# Design review: a minibinder for a Penicillium DUF7587 protein

The starting design is a 63-residue, three-helix minibinder modelled against a DUF7587 domain-containing protein from Penicillium. Every structure and outcome here comes from computation, with no assay behind it.

Target sequence: MDLFDLATYEIPATLYRVQYAESVTKYDYDGGLEAQDHSTIYDEGEGLDNFINAVERHLSWDSENTIFISLFSDKTCAEDWMLERHLRFRSTDCALLEIDMTELLGFYVFHAQEIVDMFSLSIPEEAYSTIADEYLVVHHIPPSSIMSSQNVYDIEYGESSWASLGLSWQL

Starting design: MTELEEDAREILILLNRSGLPADEQIERAQEMMDEYFLYTDAEASEIADLAKEGVRKLDEEAQ

A model of the two together, with the target as the first chain:
Amino acid sequence: MDLFDLATYEIPATLYRVQYAESVTKYDYDGGLEAQDHSTIYDEGEGLDNFINAVERHLSWDSENTIFISLFSDKTCAEDWMLERHLRFRSTDCALLEIDMTELLGFYVFHAQEIVDMFSLSIPEEAYSTIADEYLVVHHIPPSSIMSSQNVYDIEYGESSWASLGLSWQL
Amino acid sequence: MTELEEDAREILILLNRSGLPADEQIERAQEMMDEYFLYTDAEASEIADLAKEGVRKLDEEAQ
């Protein structure tokens, strides 16, 4: 089995990225998204084992220099994760990026659940709730694929419920 | 809107999306603020109270 056999053929047309001030992946409007480690390549030989270990460390939030950028297939899941991040950790500059995956033809994309299942990876219990919807892209996502950016305060709320309560939150 | 009111709105969104009955949402609101240790006791109490008020008003509207 080689590295190319690990990539998924079933890539959703749209994936979502949550960015915040502490994100190790860097976002620039003109440069796109760039993983913390945008240069390491795992090749043949023991490269497959090193790649699998890198995935395990990334999904365990235990990598000092991850090559991966995590994307989510479920928009609501990504929104809830961003809200939790903002509230629980008081993270700033939280934003939801919409990624057009049809602009990434020729990229290798990995489905986290498939890698975890295939290699029986050991990851934290709280990570199991997200890997079904989690996809990994290596190194870089070009700016042309980033279709939109929504601030955490721009997430749609149930309009009637919020307005009718007299809690004046208007954007 | 104050920062605490904004946080309460975000809690209310998460509670509304949870699908829990209103009584359980109220209990969950307090549990969430007990888990979020970066808030002072005063901040956590105010956010929880605002979120619970929101849950109650939404429940009354549904009846």

Helix 1 lies along target D80, L83 and L87 and also reaches target Y153, Y157, W162 and W169. The loop after helix 2 meets the target between E84 and R90, while helix 3 touches target R90 and L165. Throughout, residues numbered above 63 are the target's and the rest are the binder's. Each mutant is made from, and compared with, the best design so far, called the template.

## I13V/L58Y

I13 in helix 1 rests against target L83 and Y157, and L58 in helix 3 against target L165. With both swapped, predicted affinity falls. The mutant has no reliable placement, so neither the shorter valine nor the bulkier tyrosine can be singled out.

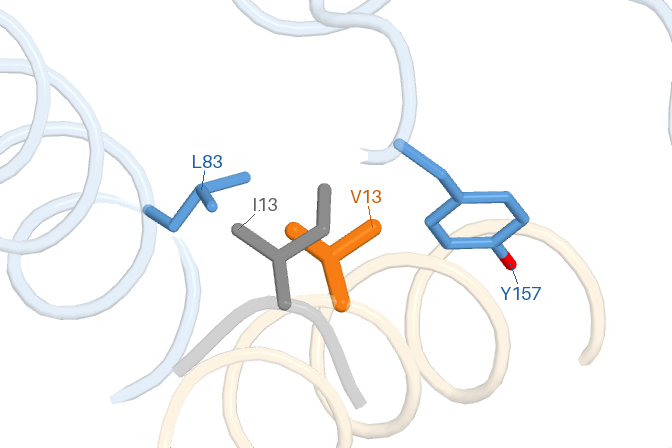
I13V beside target L83 and Y157, with the old side chain gray, the new one orange and target residues blue. Dashes in these pictures mark polar contacts in a single prediction; the discussion ignores those that don't recur across predictions.

## E6Q

E6, in helix 1, lies against target Y153. Following E6Q, modelled binding is greatly reduced. Glutamine keeps the shape and removes the charge, but the bound arrangement is too uncertain to show why that matters.

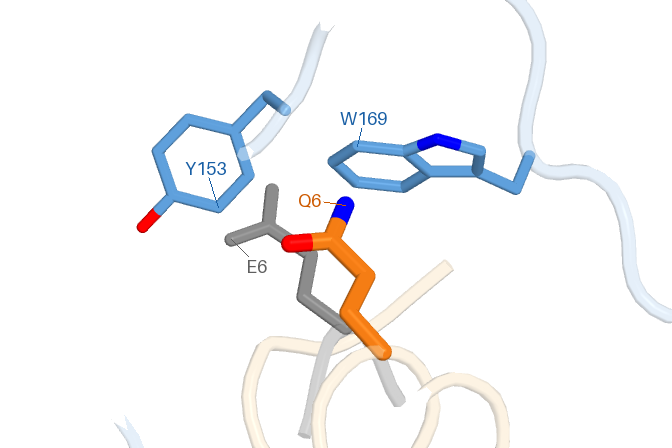
E6Q overlaid on the template's pose, with target Y153 and W169.

## L58T/E61S

Both swaps are in helix 3, where L58 contacts target L165 and E61 grazes target S164. The pair is predicted to underperform the template by a wide margin. No dependable pose emerges. Threonine may cover L165 poorly, though the serine could also be responsible.

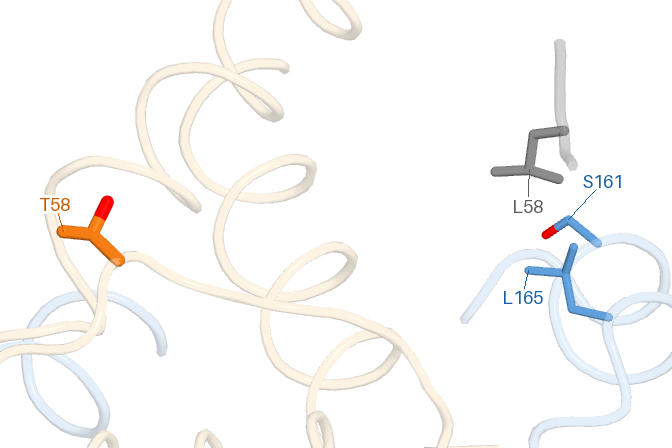
L58T superimposed on the template's pose, with target S161 and L165.

## F37P

F37 sits in the loop after helix 2 and makes no lasting target contact. The F37P mutant is expected to gain a great deal of affinity, and it becomes the template.

P37 only brushes target R88. Elsewhere, R9 gains target Y157, Y39 trades its hydrogen bond to the L87 backbone for packing against that residue, E10 leaves L87, and Y36 loses its hydrogen bond to target E84. Proline restricts the backbone, so it may favor a loop shape that presents its neighbors well.

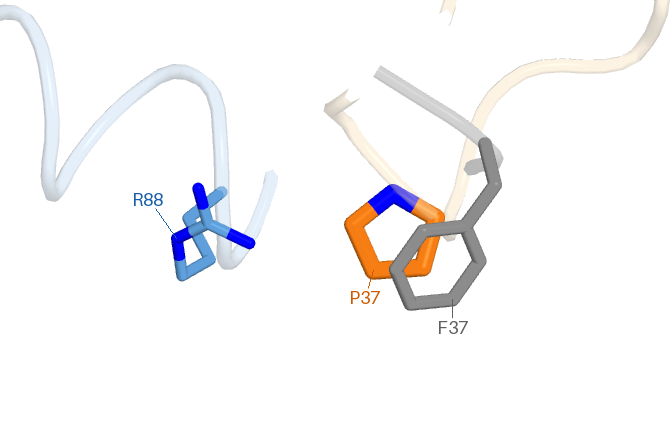
F37P next to target R88.

## E3A/A8I

In helix 1, E3 forms a salt bridge with target R90, and A8 touches target W169. The computed verdict on this pair is strongly destabilizing for binding.

A3 has no stable contact, and D7 takes over the bridge. I8 still meets W169, but R9 shifts from target Y157 to the V152 backbone, and Y36 leaves target E84. The lost charge, crowding by isoleucine, or both could be at fault.

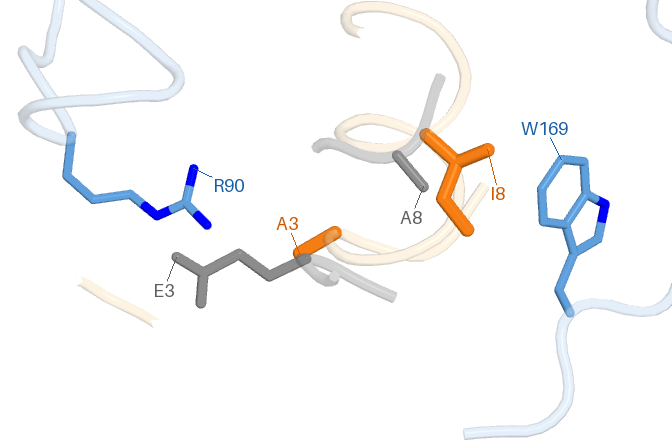
E3A and A8I with target R90 and W169.

## L14E/Y36F

L14 in helix 1 contacts target D80 and L83, while loop residue Y36 lies across target E84, L87 and R88. This mutant is predicted to bind far less avidly than the template. It cannot be placed with confidence. A glutamate near D80 would plausibly be repelled, but that cannot be separated from the loss of the tyrosine hydroxyl.

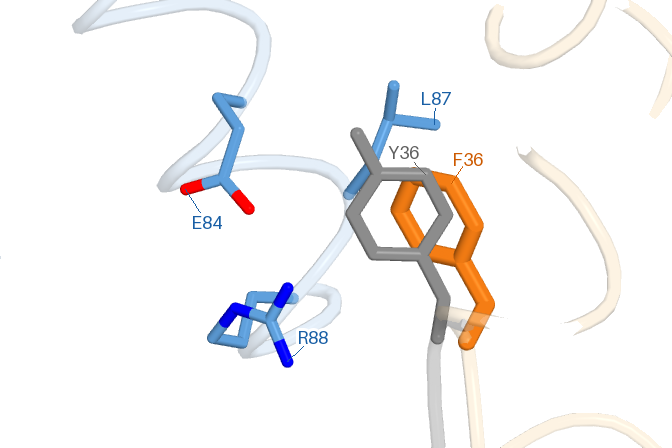
Y36F laid onto the template's pose, with target E84, L87 and R88.

## I11R

I11, in helix 1, makes a hydrophobic contact with target L87. When arginine replaces it, predicted affinity drops sharply. The pose is unresolved, but a long, charged side chain probably fits badly against that leucine, despite the acidic residues nearby.

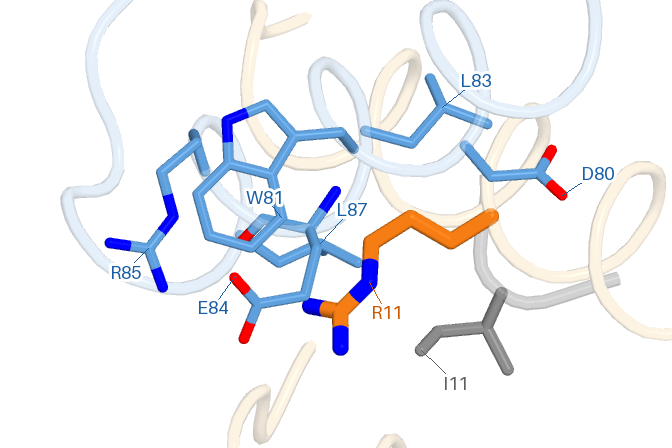
I11R overlaid on the template's pose, with target residues including D80, L83, E84 and L87.

## A8Y

A8 presents only a methyl group from helix 1 to target W169. Following A8Y, computed binding is much weaker. No trustworthy complex results. There is probably too little room for a ring, a reading that also fits E3A/A8I.

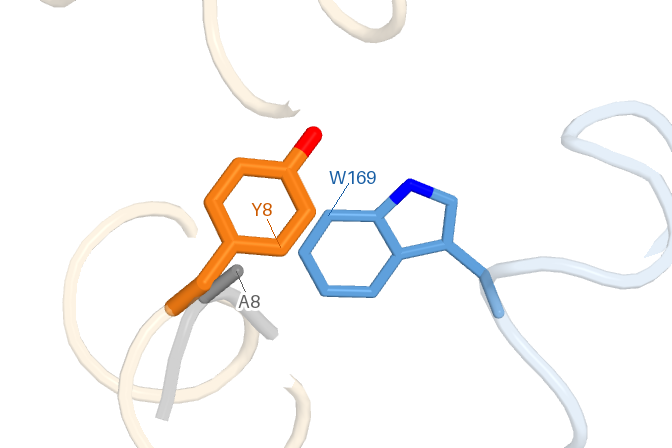
A8Y superimposed on the template's pose, beside target W169.

## E6Q/R9K

E6 touches target Y153, and R9, a turn along helix 1, touches target Y157, W162 and W169. In the prediction this pair outperforms the template, and both swaps are carried forward.

Q6 keeps Y153, while K9 retains W169 alone of the three, so the contacts do not explain the gain. E6Q fared very poorly in the starting design, which suggests that its effect depends on context. Lysine, the newer P37 or both may make the difference.

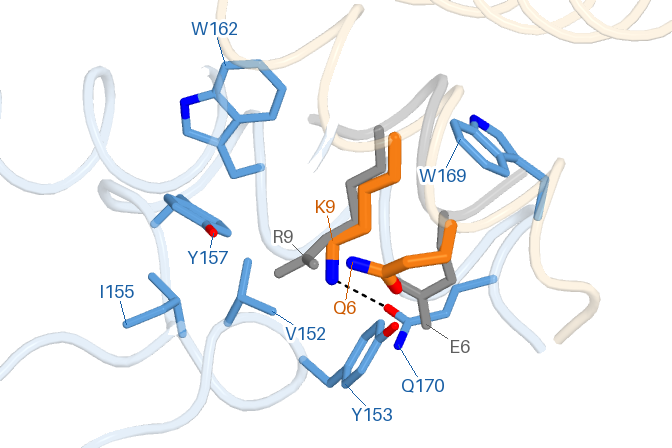
E6Q and R9K among target residues including Y153, Y157, W162 and W169.

## R17Q

R17 in helix 1 contacts target T76 and forms salt bridges with target E79 and D80. The R17Q mutant is expected to lose much of its affinity. Its position on the target is uncertain, but a shorter, neutral glutamine cannot form those bridges, which is the likely cause.

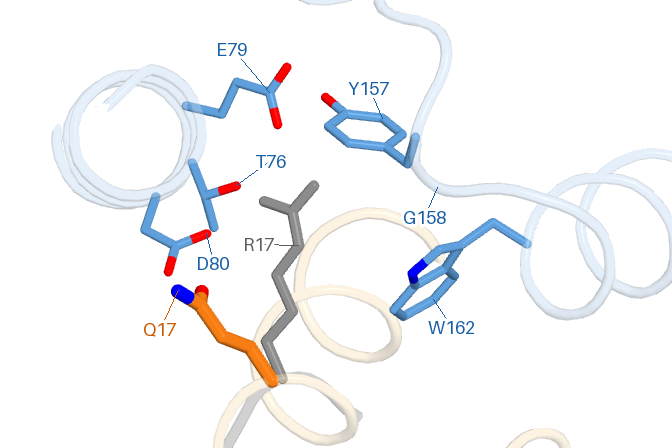
R17Q laid onto the template's pose, with target residues including T76, E79 and D80.

## K9L

K9 extends from helix 1 to target W169. The modelled verdict on K9L is destabilizing for binding.

L9 touches both W162 and W169, yet A8 loses W169, I13 loses target Y157 and Y36 loses target E84. New packing by E10, R17 and L58 does not appear to compensate. A flexible, positively charged side chain may suit this site better than a branched hydrophobic one.

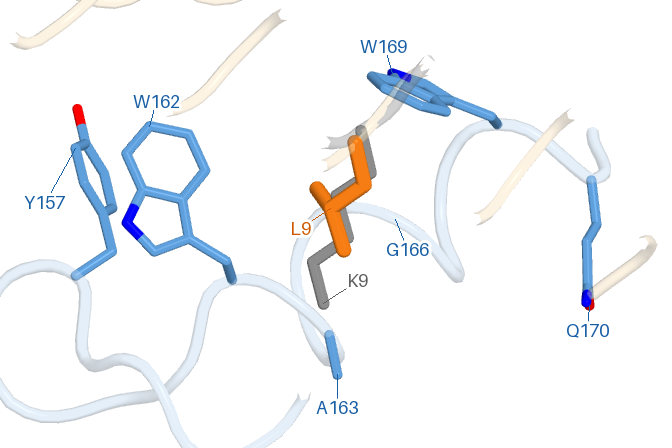
K9L with target residues including Y157, W162 and W169.

## I11T

I11 still leans from helix 1 onto target L87. The I11T mutant is predicted to bind more avidly than the template, and replaces it.

T11 hardly reaches L87, but E10 now packs there, I13 gains target E159, and E5 hydrogen-bonds to the target Q170 backbone, although L12 leaves W169. A smaller side chain may let helix 1 settle more favorably, which would also fit the result with arginine.

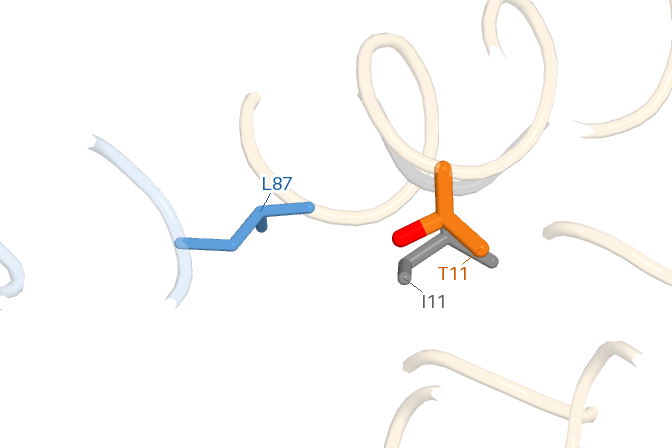
I11T beside target L87.

## E3D

E3, early in helix 1, pairs with target R90. With aspartate in its place, predicted affinity holds about steady, and the template keeps E3. The shorter D3 loses the salt bridge, and E5 lets go of target Q170, so neither contact seems essential.

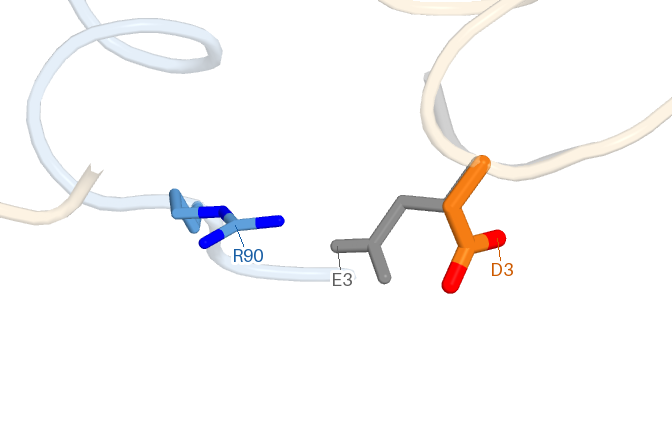
E3D with target R90.

## E35R

E35, in helix 2, lies at the edge of contact with target R88. Following E35R, modelled binding is severely reduced.

R35 is similarly peripheral. E5 loses target Q170 and A8 loses target W169, while L12 gains W169 and L58 gains target L167. Direct contacts explain little, but reversing the charge near R88 may turn a longer-range attraction into repulsion.

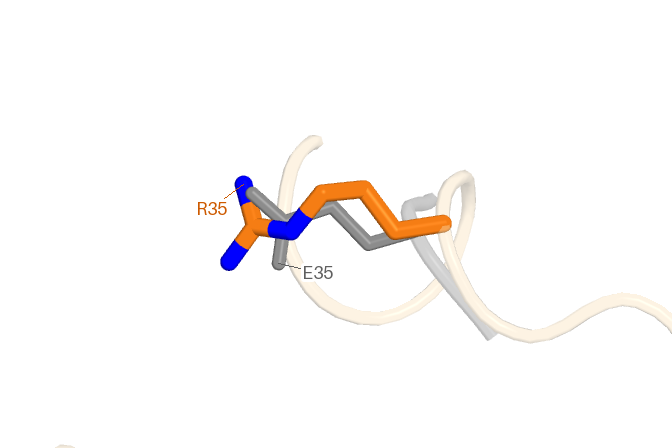
E35R, with no target residue near enough to draw.

## Y39W/L58M

Loop residue Y39 hydrogen-bonds to the target L87 backbone and rests on L87 and R90, while L58 in helix 3 covers target W162 and L165. This pair is computed to fall far short of the template.

W39 only skims R90, and M58 scarcely meets L165. K9 also loses target E159 and W169, though E3, D7 and Y36 gain polar contacts. Tryptophan lacks tyrosine's hydroxyl and methionine is more flexible than leucine, so either swap could contribute.

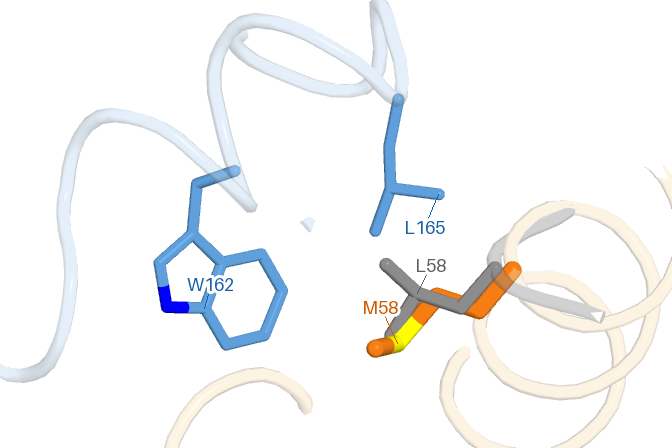
L58M with target W162 and L165.

## L50A

L50, in helix 3, lies against target W169 and hydrogen-bonds to it through the backbone. The L50A mutant is expected to lose affinity.

A50 still touches W169, but the hydrogen bond is gone. L4 and L12 gain contacts with target L171 and W169 respectively, while K9, I13 and R17 lose some packing. Leucine's bulk may help hold W169 in position.

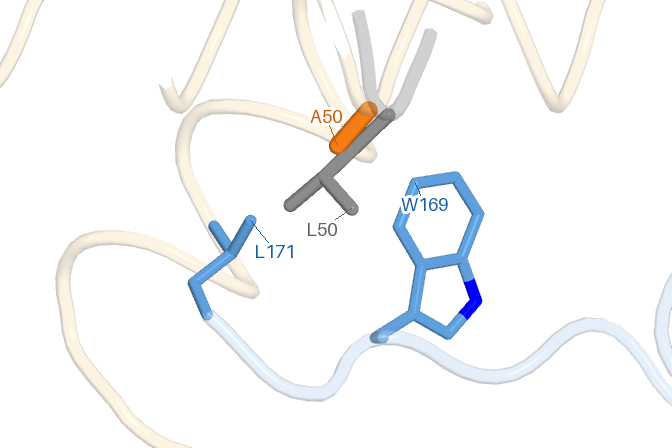
L50A beside target W169 and L171.

## F37P/E6Q/R9K/I11T

The best design overall carries these four swaps and is predicted to bind far better than the start, with a confidently modelled interface.

Final design: MTELEQDAKETLILLNRSGLPADEQIERAQEMMDEYPLYTDAEASEIADLAKEGVRKLDEEAQ

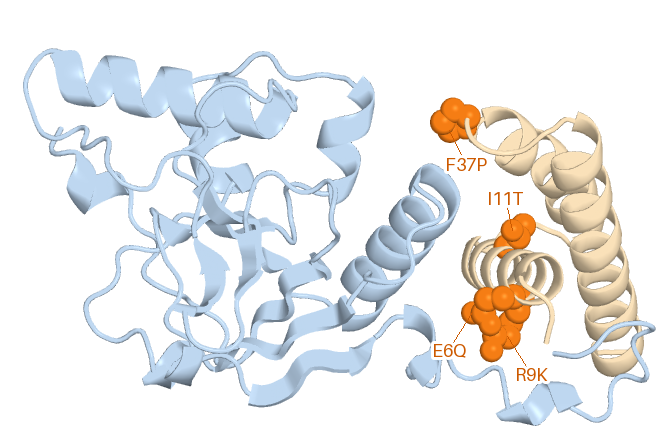
The final complex, with the target pale blue, the binder pale orange and the side chains changed by F37P/E6Q/R9K/I11T as orange spheres.

## What this target wants

The predictions favor an interface carried by helix 1, with arginine at 17 facing target E79 and D80, a small residue at 8 against target W169, and threonine over isoleucine or arginine at 11. Lysine beats leucine at 9, and glutamine at 6 is supported only alongside K9 and P37. Beyond helix 1, they favor proline at 37, glutamate at 35 near target R88, and leucine at 50 against W169.

The favored model also keeps aliphatic side chains at 13, 14 and 58 and tyrosines at 36 and 39, although these were only changed in pairs. Position 3 accepts either acidic residue. The predictions argue most clearly against a bulky ring at 8, arginine at 11 or 35, and loss of the positive charge at 17.